# Fitting a nanobody to the strands of YigI

The surface this nanobody covers on YigI, a medium/long-chain acyl-CoA thioesterase from Acidobacteriota, consists of beta strands and adjoining loops, with hydrophobic side chains set among charged ones. Every structure and effect here is computed, not measured.

Target sequence: MPFEHKLNLRVARKHSDGVTVHFALRPEYLNLTGVLHGGVTASIADEAAWHAIENRFGYGARKSTTTEMKVNYLRPIGGKKVIARAYLLRAGATLCVSRVDIYDDRKNLSAIAIVTYMLL

Starting nanobody: QVQLVESGGGLVQAGGSLRLSCAVSGRTSSRASYGWFRQAPGKEREFVATITELGGLTLYADSVKGRFTISRDTAKNMVFLQMNSLKIEDTALYYCAVFEPGPYSDDDPGESKDYWGQGTQVTVSS

Predicted structure:
Amino acid sequence: MPFEHKLNLRVARKHSDGVTVHFALRPEYLNLTGVLHGGVTASIADEAAWHAIENRFGYGARKSTTTEMKVNYLRPIGGKKVIARAYLLRAGATLCVSRVDIYDDRKNLSAIAIVTYMLL
Amino acid sequence: QVQLVESGGGLVQAGGSLRLSCAVSGRTSSRASYGWFRQAPGKEREFVATITELGGLTLYADSVKGRFTISRDTAKNMVFLQMNSLKIEDTALYYCAVFEPGPYSDDDPGESKDYWGQGTQVTVSS
């Protein structure tokens, strides 16, 4: 997908410990069985974690990059949207650790990710 | 209410091993995760390891990968950190933590509740 048409993630809520992000599903994000591609789920987790970091430091205040992400896929994801809740667990001098919980539109917890960012 | 009590710290020579234990009192949800953090004098508290209740997903700080192992015993409600090949720079006060995700409401899960122990000292000598 073209980068200028990045995932349409909407920051639905800013919290003291992170963000809630909504993501609308489109047919091109689905695999052959009608289920969200695991790579797209991972991209949602990564971007939600990035928003949690930007919310903590101020948008544009620090550059950062993902260094590691692990995802536990609990349920297949279908439907119309995904809700991702990013919790900034630790914001250190050089590393930020976030947990991202990913729900489908039926309120099922469908994936959990741990994402590490390095502050540049 | 969740309470955490760490044990197993002490003095050990470089290259040695220690096993930290964390006794968790109170009920945690299936969505909980558990972590170990450490703080050396004059430094910020840093992440060491985490494990999720669902799926047993683990993540380690780069400085401890291959040397430390986090584990969870749900039946005994315990969390462990096995520390092998200890280095002088591992010297720190080690904290156990429980992370409880916020409640899901209106497609906007709430703020987490974090619980911390008092810490157990690990001192690695040359």

Numbering runs sequentially along each chain, not by an antibody scheme. Each design is built on and compared with the reference, the best design so far.

## CDR3 and CDR2 against the strands

What does F99->H do in CDR3, where the phenylalanine rests against the target's Y87, L89 and R99?

Result: Predicted affinity falls sharply. Histidine keeps Y87 and L89 but loses R99, and a distant salt bridge to target K81 disappears. The smaller, more polar ring may fit poorly among its present neighbours.

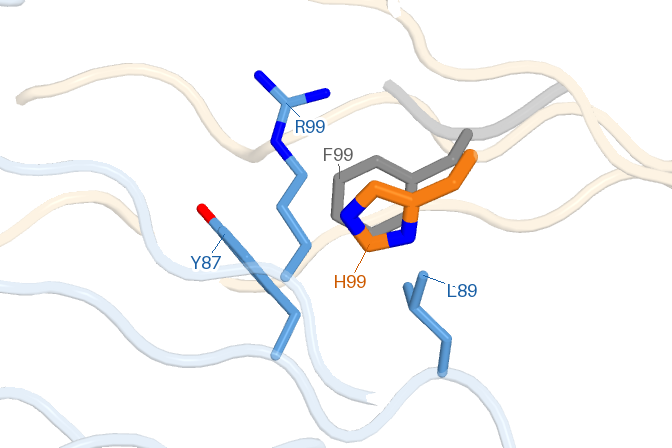
F99->H, with the old side chain gray, the new one orange, and target Y87, L89 and R99 blue. Throughout, dashed lines are the polar contacts of just the one model drawn; the discussion ignores those that don't recur across predictions.

Binder P109 lies against target R85 and Y103, its backbone hydrogen-bonded to R85. How does P109->D fare?

Result: It is predicted to bind far more weakly, and the nanobody cannot be placed reliably. Proline's rigid ring probably helps shape CDR3 for this surface.

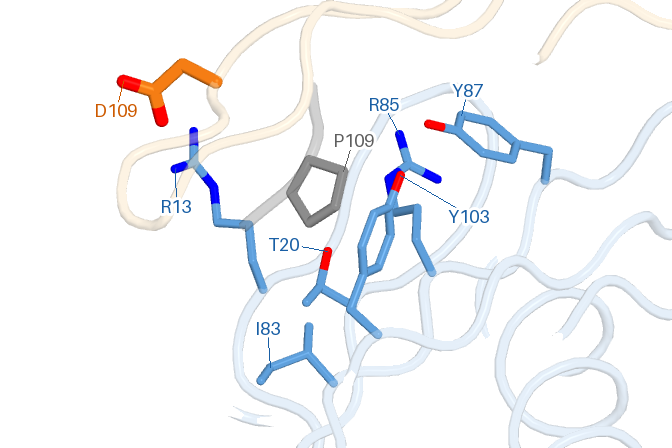
P109->D overlaid on the reference, near target R85 and Y103.

In CDR2, L59 touches target E68, K70 and I114. What follows from L59->D?

Result: Predicted affinity is much lower, with no dependable model of the complex. Aspartate likely gives up hydrophobic contact while putting a negative charge beside E68.

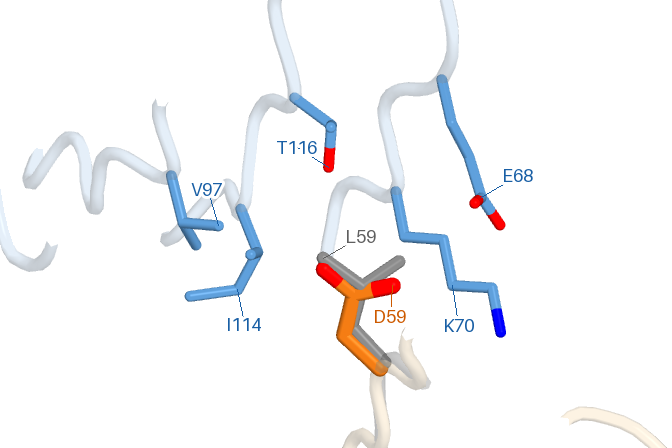
L59->D overlaid on the reference, near target E68, K70 and I114.

## The far end of CDR3

Binder D114 has no consistent contact with the target. Does D114->R matter?

Result: The mutation is predicted to boost binding, and this design becomes the reference. Arginine hydrogen-bonds to the backbone of target L88 and L89 and leans on L89. Its length and hydrogen-bond donors plausibly reach groups that aspartate cannot use.

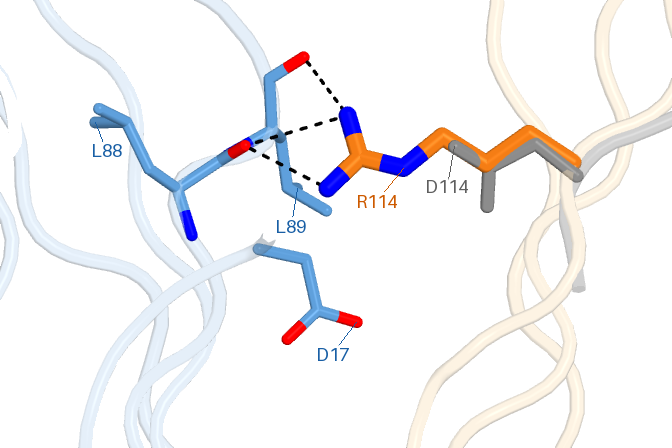
D114->R beside target D17, L88 and L89.

What about A32->S/P109->D/E111->P/R114->A? In the reference, A32 grazes target R99, P109 meets R85 and Y103, E111 bonds to S16, and R114 holds L88 and L89.

Result: Predicted affinity falls steeply, and the binding geometry is uncertain. Three CDR3 contact residues change together, so no single mutation can be blamed.

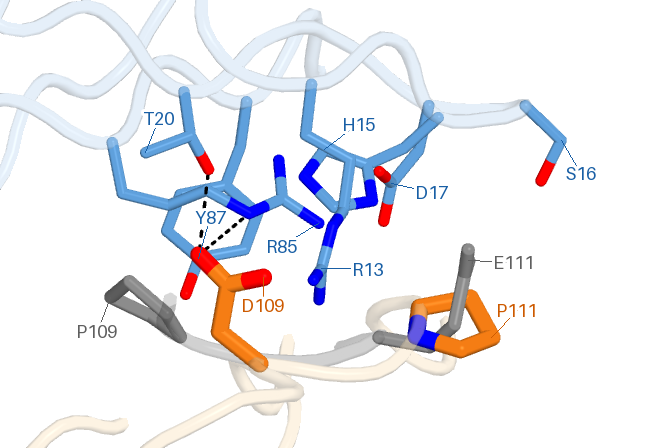
P109->D and E111->P near target S16, D17 and R85.

## CDR2 and the surface around target I114

Binder T50 sits against target I114. What happens with T50->I?

Result: Predicted affinity rises, and the mutation is carried forward. I50 touches the same residue, now joined by binder T52. Replacing a hydroxyl with hydrocarbon probably suits this nonpolar spot.

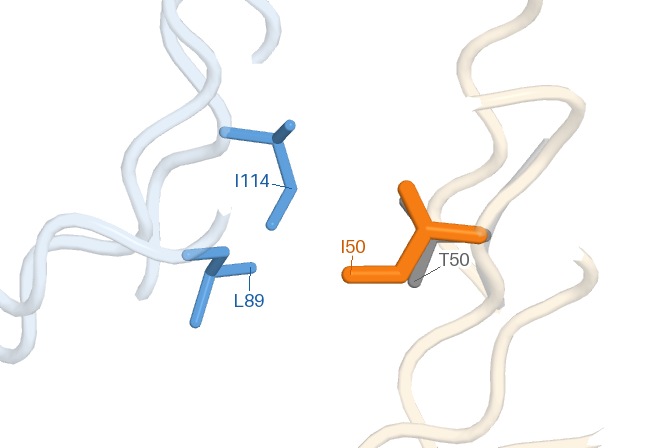
T50->I beside target L89 and I114.

Does L54->I make a difference, where the binder's leucine contacts target I112?

Result: Predicted affinity is essentially unchanged, so the reference keeps leucine. Isoleucine touches target L74 as well as I112, and either hydrophobic shape seems acceptable.

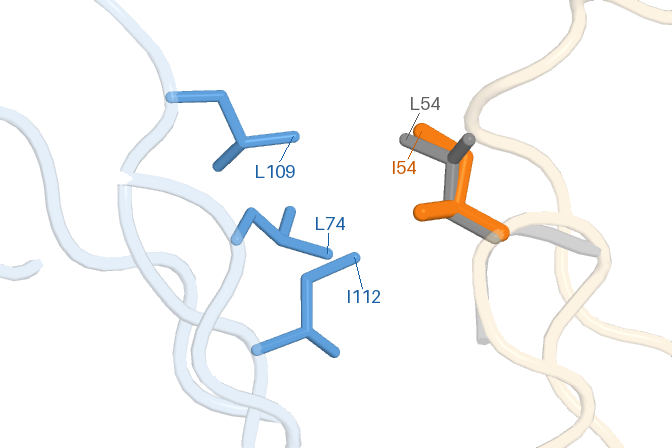
L54->I among target L74, L109 and I112.

How does S33->A/T58->Q/L59->Y/F99->H compare? Beforehand, S33 hydrogen-bonds to target R99, the T58 backbone bonds to K70, L59 touches E68, I114 and T116, and F99 touches L89.

Result: This design is predicted to bind more tightly, and all four mutations enter the reference. Y59 spreads across target E68, M69, K70 and I114, hydrogen-bonding to T116 and the E68 backbone. Q58 keeps the backbone bond. A33 only brushes target R99, while H99 bonds to it and contacts Y87 and L89.

Tyrosine's ring and hydroxyl appear well matched to this partly polar patch. Histidine, unfavorable alone, may now take over the bond that serine gives up, though no mutation's contribution is isolated.

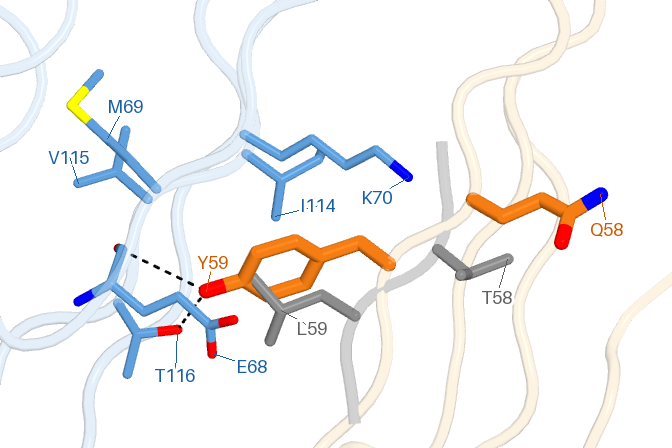
L59->Y and T58->Q near target E68, K70, I114 and T116.

What comes of Q58->T/Y59->L/H99->F/E111->P? It reverts three residues just described and replaces E111, which bonds to target S16 and touches H15 and D17.

Result: Predicted affinity is lower. T58 keeps its backbone bond, but L59 and F99 lack their predecessors' hydrogen bonds, and P111 merely skims target D17, R85 and Y87. Any of these losses could contribute.

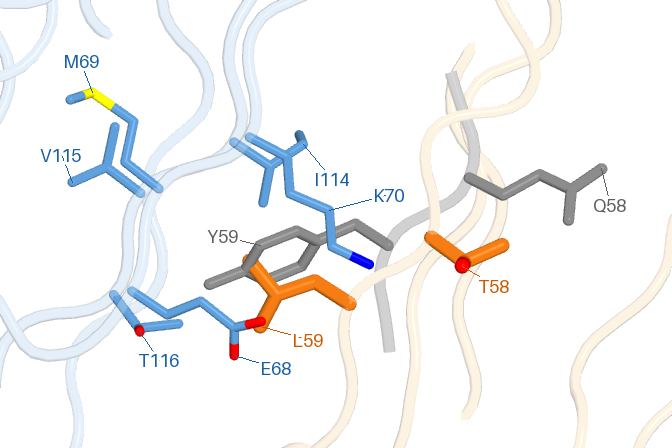
Y59->L and Q58->T near target E68, K70 and T116.

## Loop contacts on either flank

Binder S112 hydrogen-bonds to target D17 through both backbone and side chain, and touches Y87. What is the effect of S112->G?

Result: The change is predicted to diminish binding greatly, leaving no trustworthy placement. Glycine removes the hydroxyl and may make the loop too flexible.

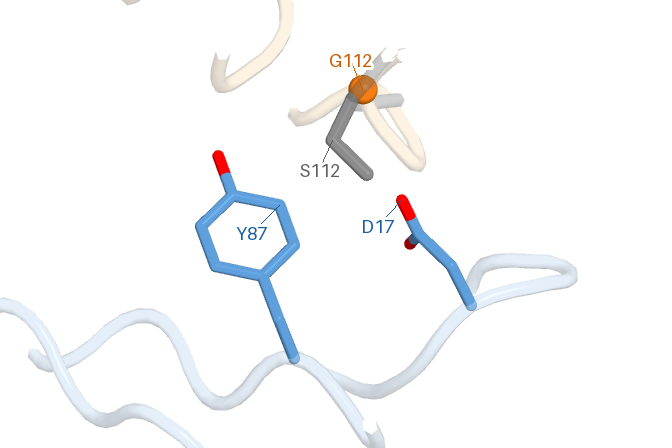
S112->G overlaid on the reference, beside target D17 and Y87.

What does I50->V/T52->S/L57->D/P109->F do? I50 touches target I114, T52 touches I112, L57 spans K70, V71, N72 and I114, and P109 contacts H15, R85 and Y103.

Result: Predicted affinity is far lower, and the new contacts cannot be read reliably. Reduced hydrophobic contact in CDR2 and a bulky replacement for proline are both possible causes.

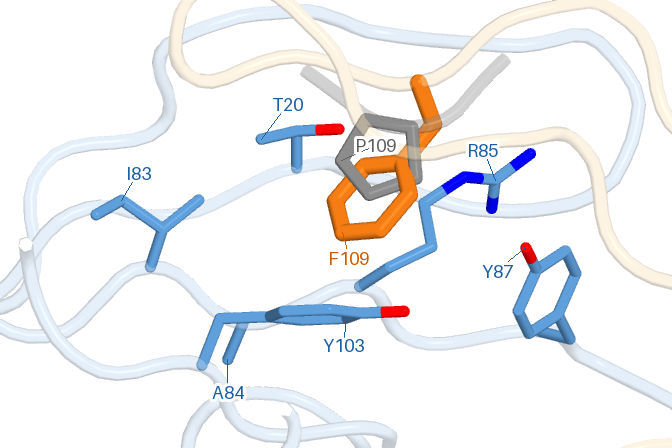
P109->F among target I83, R85, Y87 and Y103.

And L54->I/L57->M/P109->D/R114->Y? Here L54 touches target L74, R114 holds L89, and L57 and P109 sit as just described.

Result: The combination is predicted to bind more weakly. I54 and Y114 preserve their positions' contacts, while M57 trades target V71 for I112 and A113. D109 bonds to target T20 but loses proline's contacts, and three backbone hydrogen bonds vanish elsewhere. P109->D is a plausible contributor, given its effect alone.

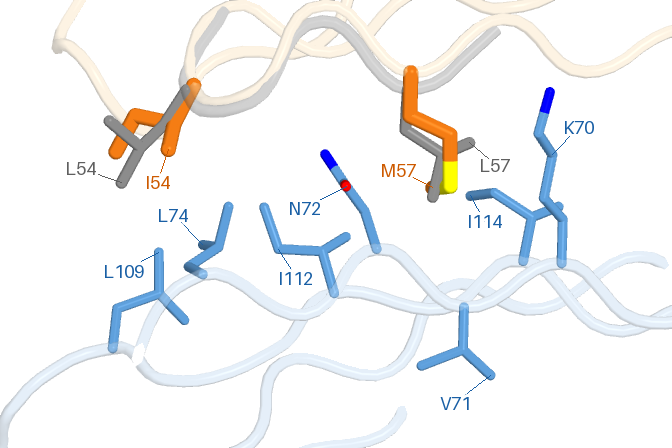
L57->M and L54->I near target K70, N72, L74 and I112.

## The middle of CDR3

Binder E111 bonds to the backbone and side chain of target S16, between H15 and D17. How does E111->I fare?

Result: Predicted affinity falls a long way, and no clear binding arrangement emerges. Isoleucine's side chain cannot accept hydrogen bonds, which likely matters more than removing a charge near D17.

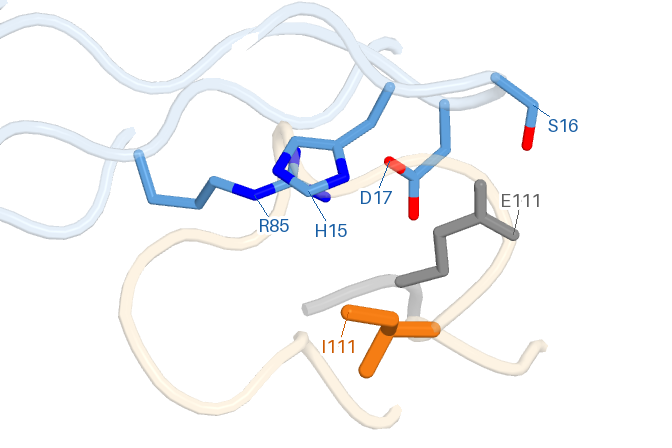
E111->I overlaid on the reference, beside target H15, S16 and D17.

What happens at the same S16 contact with the smaller E111->V?

Result: This design is also predicted to bind much more weakly, with its placement unresolved. That suggests a need for glutamate's polar reach, although the loop may also dislike branching near its backbone.

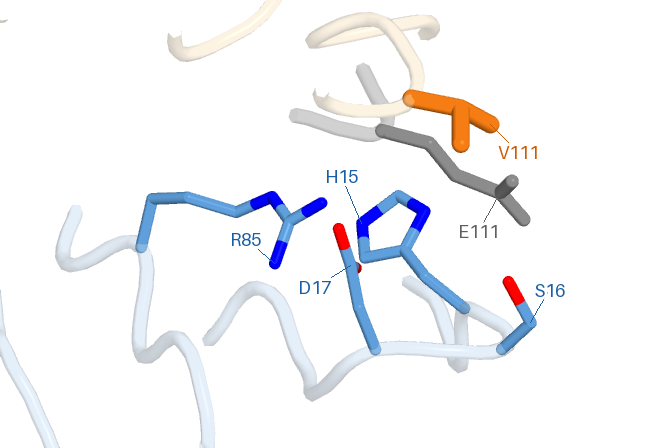
E111->V beside target H15, S16 and D17.

Binder D107 forms a salt bridge with target K81, touches I83 and makes a backbone bond to H22. What does D107->S change?

Result: Predicted affinity is markedly lower. Serine makes no lasting contact, and binder E44 and Y59 lose contacts too. The charge pair probably anchors this part of CDR3.

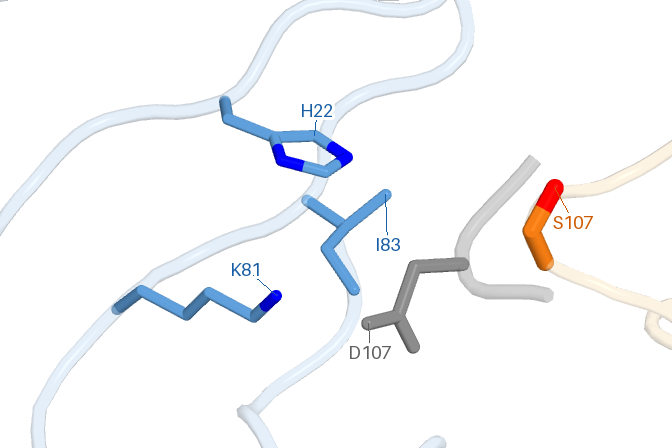
D107->S near target H22, K81 and I83.

The backbone of binder G102 hydrogen-bonds to target Y87. What follows from G102->N?

Result: The mutation is predicted to diminish binding severely, with no reliable contacts to explain why. The turn may depend on glycine's small size or backbone freedom.

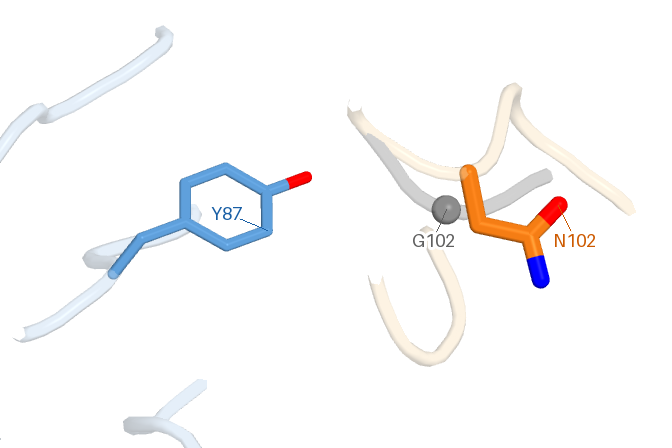
G102->N beside target Y87.

## What this surface wants

The best design carries S33->A/T50->I/T58->Q/L59->Y/F99->H/D114->R. Its predicted affinity is far higher than the starting nanobody's, and its interface is modelled with confidence.

Final nanobody: QVQLVESGGGLVQAGGSLRLSCAVSGRTSSRAAYGWFRQAPGKEREFVAIITELGGLQYYADSVKGRFTISRDTAKNMVFLQMNSLKIEDTALYYCAVHEPGPYSDDDPGESKRYWGQGTQVTVSS

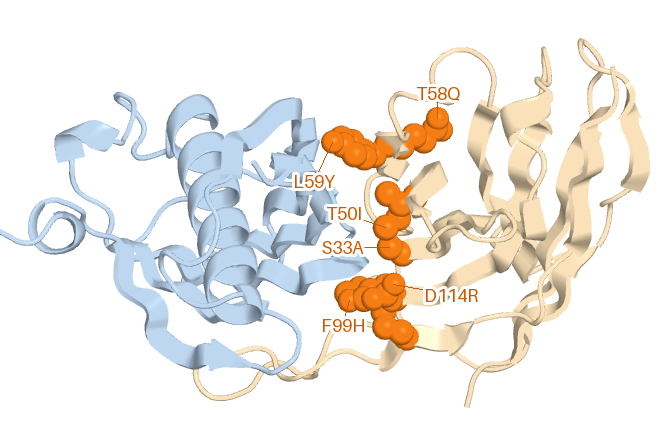
The final complex, with the target pale blue, the binder pale orange and mutated side chains as orange spheres.

In CDR2, the predictions favor hydrophobic coverage around target I114: isoleucine at binder position 50, with either leucine or isoleucine at 54. Binder Y59 and H99 combine ring packing with hydrogen bonds, but are supported only as a set with A33 and Q58. At binder position 114, they favor arginine reaching the target backbone.

Elsewhere in CDR3, they favor keeping G102 and P109, probably for loop shape, acidic D107 opposite target K81, and E111 and S112 for hydrogen bonds to target S16 and D17. The binder changes they argue against are aspartate at 59 or 109, histidine at 99 on its own, branched hydrophobic residues at 111, and trimming the side chains at 107 and 112.